# A nanobody against a DUF3718 domain-containing protein

Target, a DUF3718 domain-containing protein from Pseudidiomarina: MLLLAAIGTLLPITPVSAQALSGTDELALVFCTYVRDNDSNRLRSKLRAERLRMRDIYSSVRCNDSSLIQFALRHKSYDIGRYIASSVEPEDIQASGDYEWARQHQLLDNPIGQVLRARLTQ

Starting nanobody, numbered sequentially along its chain: QVQLVESGGGLVQAGGSLRLSCAASGNIRSIYLMGWYRQTPGSQRELVATILLDDGSGAGNTNYVDSVKGRFTISGDNAKNTVYLQMSSLKPEDTAVYYCNLKEPSEGGRSFEDYWGQGTQVTVSS

Predicted structure:
């Protein structure tokens, strides 16, 4: 006759329990940090790990009210800024006003500005 | 080393408003995420709102849990290293201890450091 020794159950060790934080907010912090640090390789690796493309996040991430391209221009992060500017859709660059913003701030004479100009002719 | 101090909690009737403040001090890096979480006894802390900040302006990405959208507003004052949670149209289910959180990238940017305040009680009476 039965019984299952019930007990001795190993209580699950709950994972990160206090945090119901959306990954989107932490991703924004990570992306902005990589852009500030001109770390194109880590940005690419993080996108791959999250199964995201730059076009999936560009319009939704602002770094201190700047787009990722504008933020790269402010920090002279030319490696990552060229990658981003080459990777996003031209429509998203237009929607963010990145070329006009860079022109008004006299930030077009650099490698990111060269990419922005090229994208405008397409 | 970052320290967070919450204030502004209290007792309020349903439909009322409160404004929570969280002052951060210590060595804060140039980009960081601040937020408010809340917890009732016997439950896990849940996210309420976050704001992405840097040492320049006060405007950044904000995010809210669905249950507070349209009623709560998170904002920052970079001059004081302070974030606020303006809570309006309060409901009894908003009753909880509210905790301030700050996340910043570790050196190298591969992980985060979490800092928490002591909490401030918000009680919404019906």
């Amino acid at each position: 006759m039965l019984l299952l020794a019930a007990i001795g159950t190993l209580l699950p060790i709950t994972p990160v329990s206090a945090q119901a934080l959306s990954g989107t907010d932490e991703l924004a912090l990570v992306f902005c940090t990589y852009v500030r640090d001109n770390d194109s390789n880590r940005l690419r690796s993080k996108l791959r790990a999250e199964r995201l493309r730059m076009r999936d996040i560009y319009s939704s991430v602002r770094c201190n009210d700047s787009s990722l391209i504008q933020f790269a221009l402010r920090h002279k992060s030319y490696d990552i800024g060229r990658y981003i500017a080459s990777s996003v859709e031209p429509e998203d660059i237009q929607a963010s006003g990145d070329y006009e913003w860079a022109r008004q701030h006299q930030l077009l004479d650099n490698p990111i500005g060269q990419v922005l100009r090229a994208r405008l002719t397409q | 080393q970052v320290q967070l101090v919450e204030s502004g909690g209290g007792l309020v009737q349903a439909g009322g408003s409160l404004r929570l403040s969280c002052a951060a001090s210590g060595n804060i890096r140039s980009i960081y995420l601040m937020g408010w979480y809340r917890q009732t006894p016997g439950s896990q802390r849940e996210l309420v709102a976050t704001i992405l900040l840097d040492d320049g302006s006060g405007a950044g990405n904000t995010n809210y849990v669905d249950s507070v959208k349209g009623r709560f507003t998170i904002s920052g004052d970079n001059a004081k290293n302070t974030v606020y949670l303006q809570m309006s149209s309060l409901k009894p289910e908003d009753t909880a201890v509210y905790y301030c959180n700050l996340k910043e990238p570790s050196e190298g940017g591969r992980s985060f450091e979490d800092y928490w305040g002591q909490g401030t009680q918000v009680t919404v009476s019906s």

All structures and outcomes here are computed predictions, not measurements, and real binding may differ.

## The loops around target Leu29

Q: Binder Ile31 rests against target Leu29, Cys32, Arg36 and Phe71, and binder Leu52 against target Ala28 and Leu29. What does p.Ile31Tyr/p.Leu52Asn do?

A: It is predicted to be very damaging, so the starting design remains the parent. No reliable pose emerges. Tyrosine may be too bulky, or asparagine too polar, for this largely nonpolar surface.

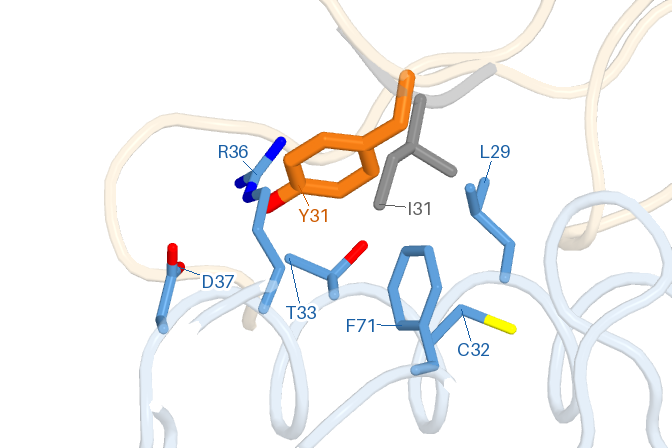
The edit p.Ile31Tyr, old side chain gray and new orange, with target Leu29, Cys32, Arg36 and Phe71 in blue. The close-ups each come from a single predicted structure, whose polar contacts are dashed; the discussion ignores those that don't recur across predictions.

Q: Binder Arg29 has no consistent partner. How does changing it alongside those same packing residues, in p.Arg29Asn/p.Ile31Leu/p.Leu52Phe, turn out?

A: The combination is predicted to be very harmful, and the parent stays. The binder cannot be placed with confidence, so no contacts explain why.

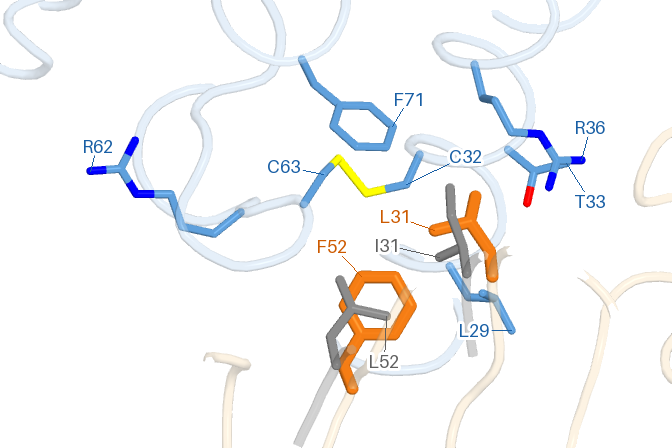
The edits p.Ile31Leu/p.Leu52Phe near target Leu29, Cys32, Cys63 and Phe71.

Q: Binder Arg110 lies near the like-charged target Arg42, while binder Asp114 makes no lasting contact. What follows from p.Arg110Trp/p.Asp114Thr in CDR3?

A: This trial is predicted to be harmful and is set aside. Its pose is uncertain, but removing a repulsive charge apparently does not suffice in this pairing.

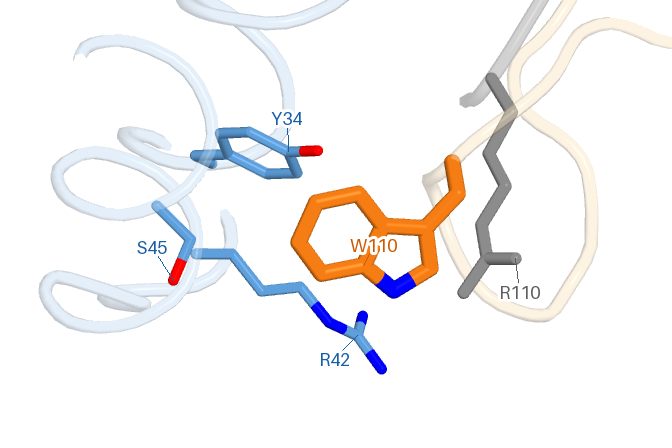
The edit p.Arg110Trp beside target Tyr34, Arg42 and Ser45.

Q: Binder Phe112 lies against target Glu26, Leu29 and Val30, and binder Ile31 against the patch around target Cys32. What about p.Ile31Leu/p.Phe112Ile?

A: The pair is predicted to be damaging, leaving the parent unchanged. Both side chains remain hydrophobic, and without a dependable pose the cause is unclear.

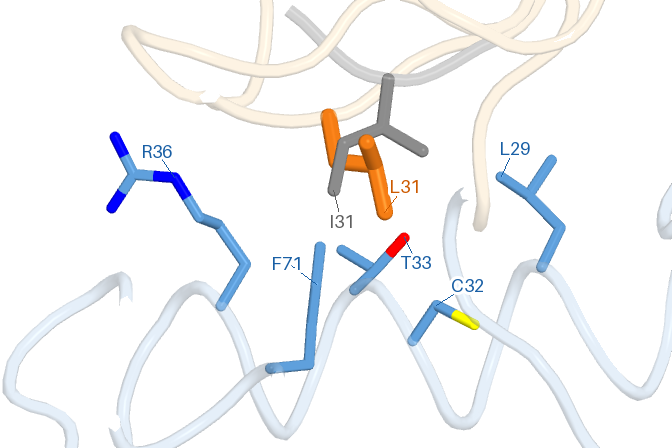
The edit p.Ile31Leu among target Leu29, Cys32, Arg36 and Phe71.

## Around target Arg42 and Arg36

Q: Binder Leu52 touches target Ala28 and Leu29, binder Asp54 hydrogen-bonds to target Asn64, and binder Arg110 faces target Arg42. How does p.Leu52Phe/p.Asp54Glu/p.Arg110Asp fare?

A: It is predicted to be advantageous and becomes the parent. In a shifted pose, Phe52 meets target Leu29, Cys32, Cys63 and Asn64. Glu54 reaches target Phe71 and His75 and forms a salt bridge with Arg74. Asp110 pairs with target Arg42 and hydrogen-bonds to Tyr34 and, through backbone, Lys46. Charge matching and broader packing probably contribute, though no edit is isolated.

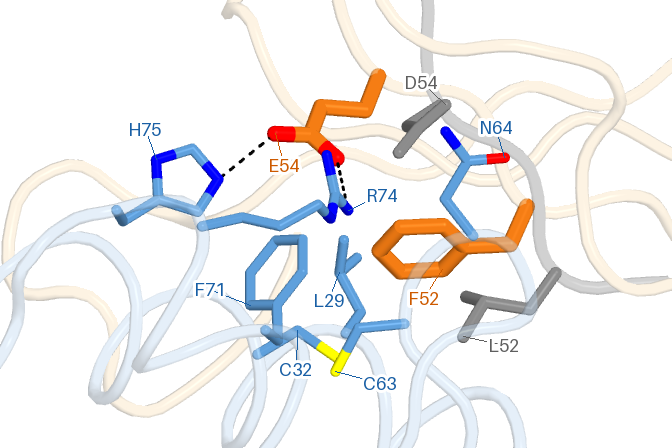
The edits p.Leu52Phe/p.Asp54Glu with target Cys32, Cys63, Arg74 and His75.

Q: Next to that Asp110 network, binder Gly109 makes a backbone hydrogen bond to target Tyr34. What does p.Gly109Glu/p.Asp110Pro bring?

A: The change is predicted to be severely damaging and is dropped. No trustworthy pose remains. Proline removes the charge that paired with target Arg42, and both edits may restrict the loop's shape.

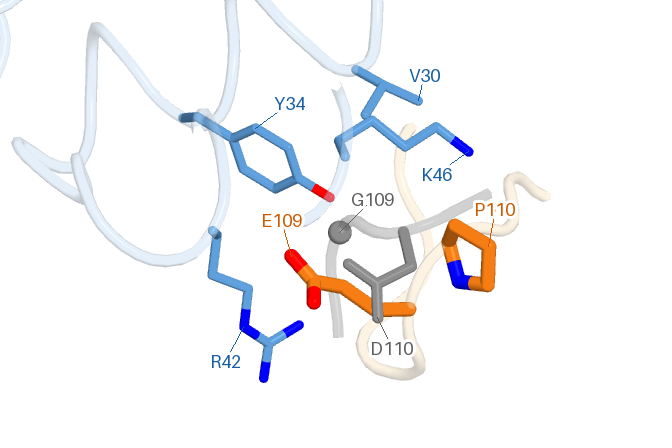
The edits p.Gly109Glu/p.Asp110Pro near target Tyr34, Arg42 and Lys46.

Q: Binder Arg29 still lacks a regular partner, and binder Gly108 makes a backbone hydrogen bond to target Arg42. What comes of p.Arg29Asn/p.Gly108Ser?

A: Predicted to be very helpful, both edits are carried forward. Asn29 hydrogen-bonds to target Arg36, Ser108 keeps the backbone bond, and binder Asn61 gains a bond to target Asn64's backbone. A neutral amide plausibly suits Arg36 better than another positive charge, though serine may also steady CDR3.

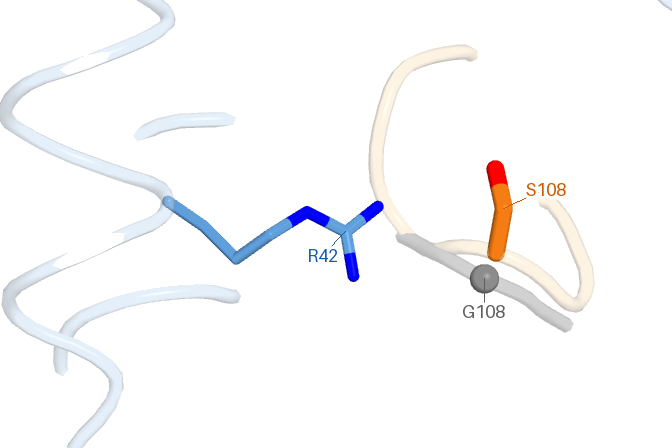
The edit p.Gly108Ser beside target Arg42.

Q: With binder Asn29 bonded to target Arg36 and binder Asp114 still unengaged, what is the effect of p.Asn29Tyr/p.Asp114Met?

A: It is predicted to be very harmful, so the parent stands. Tyr29 touches target Thr33 and bonds to Asp37 instead, while Met114 finds no stable partner. Losing the bond to target Arg36 may outweigh these new contacts.

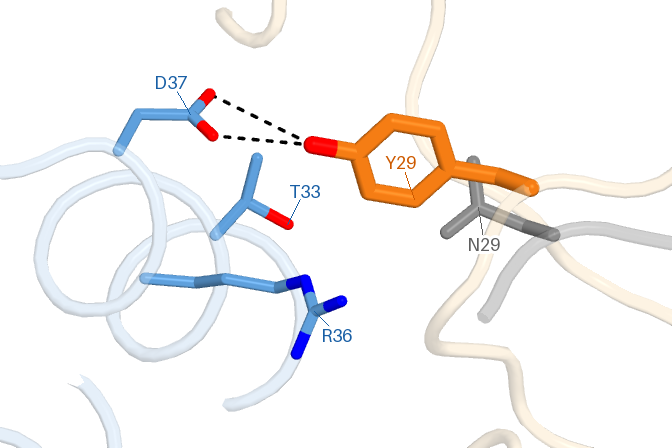
The edit p.Asn29Tyr with target Thr33, Arg36 and Asp37.

## Around target Phe71 and Glu26

Q: Binder Glu54 engages target Asn64, Phe71, Arg74 and His75, and binder Phe112 leans on target Glu26. How does p.Glu54Asp/p.Phe112Asn compare?

A: This pair is predicted to be highly damaging and is discarded. Asp54 retains only target Asn64, while Asn112 bonds to target Glu26's backbone and touches Leu29. The shorter acid seems unable to reach target Arg74, though added polarity at binder position 112 could also matter.

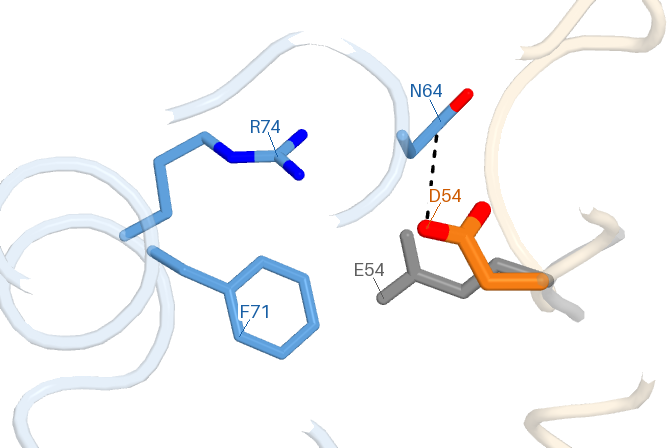
The edit p.Glu54Asp near target Asn64, Phe71 and Arg74.

Q: Binder Ile31 now touches target Leu29, Cys32 and Thr33, and binder Phe112 still meets target Glu26. What happens with p.Ile31Leu/p.Phe112Val?

A: The result is predicted to be helpful and becomes the parent. Leu31 sits against target Cys32, Arg36 and Phe71, and Val112 against target Glu26 and Leu29. Binder Tyr37 gains a hydrogen bond to target Ser22, although binder Asp114 nears the like-charged target Glu26. The nonpolar side chains may simply fit better. This parent contains every edit from the second trial, suggesting that their effect depends on the surrounding sequence.

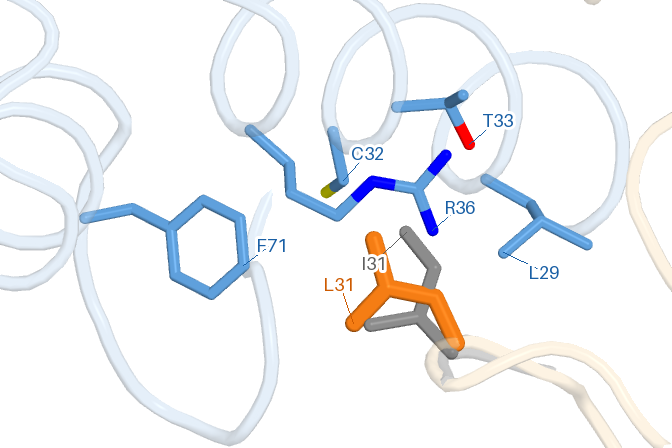
The edit p.Ile31Leu with target Cys32, Thr33, Arg36 and Phe71.

## Along the target helix at Thr33

Q: Binder Gly58 makes a backbone bond to target Asn64, binder Pro105 covers target Leu29 and Thr33, and binder Ser111 grazes target Val30. What does p.Gly58Asp/p.Pro105Gly/p.Ser111Arg do?

A: It is predicted to be very damaging and is not kept. Asp58 only brushes target Asn64, Gly105 scarcely reaches target Leu29, and Arg111 has no settled partner. Losing proline's packing and stiffness is one plausible cause, and losing the backbone bond another.

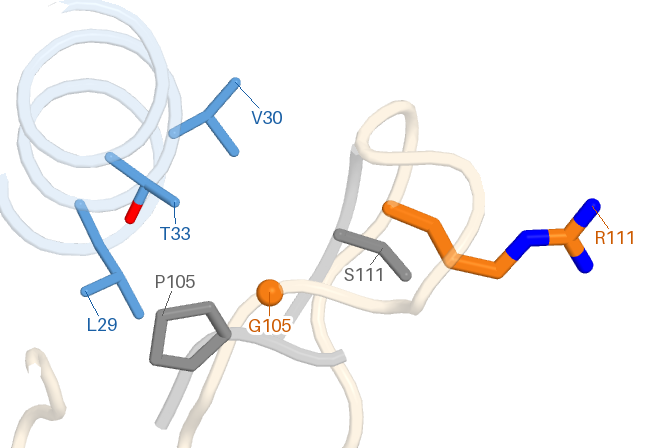
The edits p.Pro105Gly/p.Ser111Arg along target Leu29, Val30 and Thr33.

Q: Binder Glu54 pairs with target Arg74, and binder Pro105 again starts on target Leu29 and Thr33. What about p.Glu54Asp/p.Pro105Ser?

A: These edits are predicted to be strongly harmful, and the parent remains. The binder shifts: Asp54 pairs with target Arg36 while bonding to His75, and Ser105 keeps only target Thr33. Binder Asn29 and Ser30 both release target Arg36, so the new salt bridge probably fails to offset the losses.

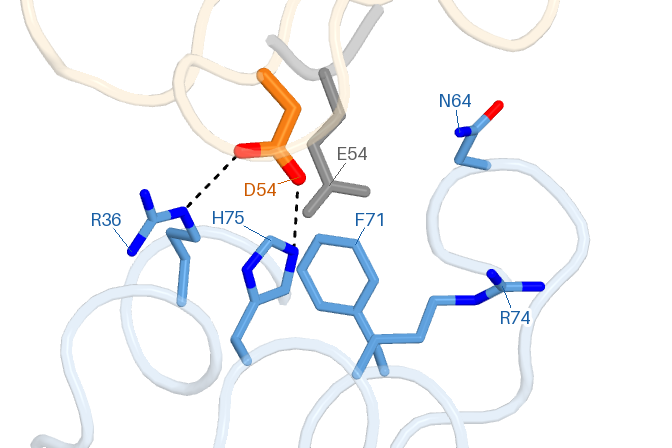
The edit p.Glu54Asp among target Arg36, Asn64, Arg74 and His75.

Q: Binder Ser30 hydrogen-bonds to target Arg36, and binder Ser108 makes a backbone bond to target Arg42. How does p.Ser30Leu/p.Ser108Ala fare?

A: Predicted to be very harmful, it is left behind. Leu30 touches target Arg36 without hydrogen bonding. Ala108 keeps its backbone bond, but binder Asp110 loses its links to target Tyr34 and Arg42. Either hydroxyl may matter, Ser30's directly and Ser108's by shaping the loop.

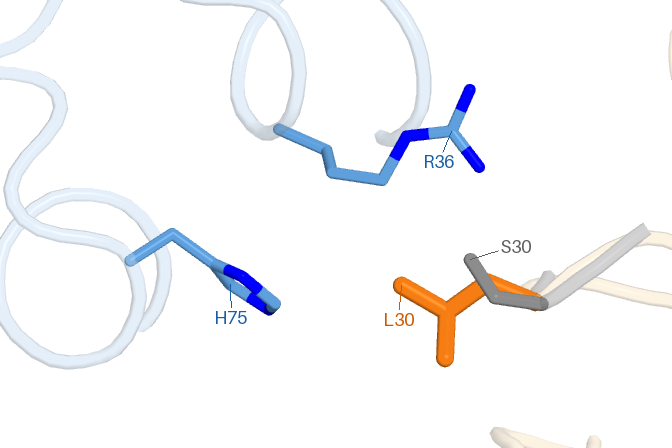
The edit p.Ser30Leu near target Arg36 and His75.

## Beside target Cys32 and Cys63

Q: Binder Leu31 touches target Cys32, Arg36 and Phe71; binder Phe52 covers target Leu29, Cys32, Cys63 and Asn64; binder Val112 meets target Glu26 and Leu29. What follows from p.Leu31Ile/p.Phe52Glu/p.Val112Asn?

A: The set is predicted to be severely damaging, and none is retained. There is no reliable pose to inspect, but placing a charge on the mostly nonpolar cysteine patch is a likely cost.

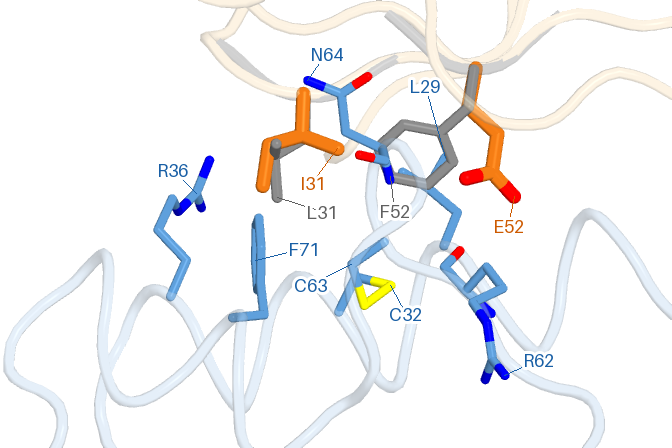
The edits p.Leu31Ile/p.Phe52Glu with target Leu29, Cys32, Cys63 and Phe71.

Q: With binder Phe52 on that patch and binder Pro105 on target Leu29 and Thr33, what does p.Phe52His/p.Pro105Tyr bring?

A: It is predicted to be very harmful, so the parent holds. His52 trades the patch for a hydrogen bond to target Asp25. Tyr105 touches target Val30, Thr33 and Tyr34 and bonds to Tyr34 and Arg42, while binder Asn29 and Ser108 lose their bonds. The new contacts seemingly cannot replace those displaced.

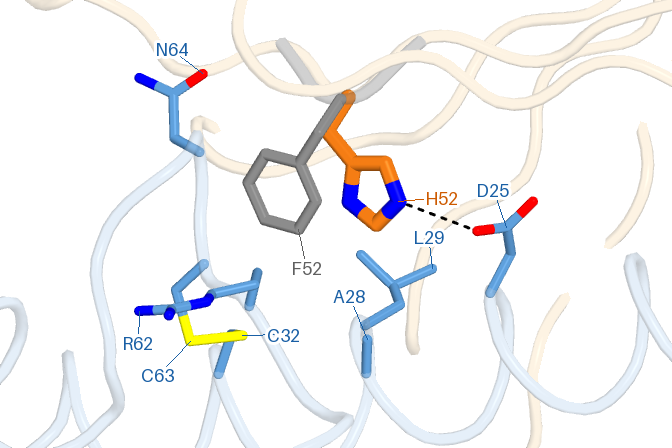
The edit p.Phe52His near target Asp25, Leu29, Cys32 and Cys63.

## The whole interface

The best design carries p.Arg29Asn/p.Ile31Leu/p.Leu52Phe/p.Asp54Glu/p.Gly108Ser/p.Arg110Asp/p.Phe112Val. Together these are predicted to be highly advantageous over the start, with a confidently modelled interface.

Final sequence: QVQLVESGGGLVQAGGSLRLSCAASGNINSLYLMGWYRQTPGSQRELVATIFLEDGSGAGNTNYVDSVKGRFTISGDNAKNTVYLQMSSLKPEDTAVYYCNLKEPSESGDSVEDYWGQGTQVTVSS

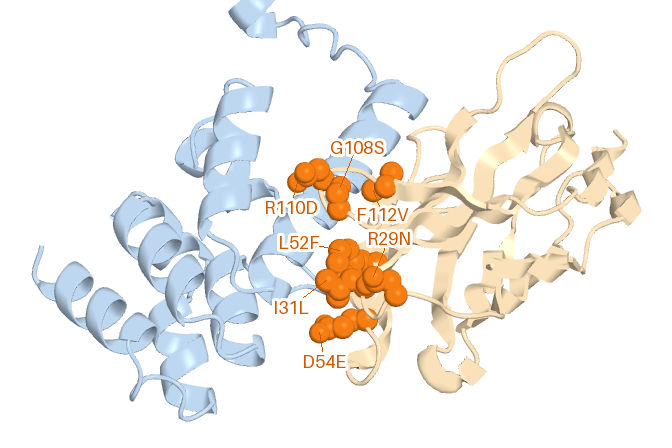
The final complex, target pale blue and binder pale orange, with side chains that differ from the start as orange spheres.

Because edits always came in groups, preferences at single positions are inferences. The predictions favor nonpolar packing along the target helix around Leu29 and Cys32: phenylalanine at binder position 52, leucine at 31, proline at 105 and valine at 112.

Around this core, they favor acids facing target arginines, with the longer Glu54 reaching target Arg74 and Asp110 meeting target Arg42. Small polar side chains suit binder positions 29 and 30, which bond to target Arg36, and position 108 in CDR3. Binder Thr50 and Asn63 bond to target Asp25, and binder Lys103 pairs with target Glu26, though these positions go untested.

The predictions disfavor designs that shorten binder Glu54, replace Pro105, put polar residues at 52 or 112, put bulky ones at 29 or 30, or place proline at 110. New contacts that come at the expense of this network tend to fare poorly.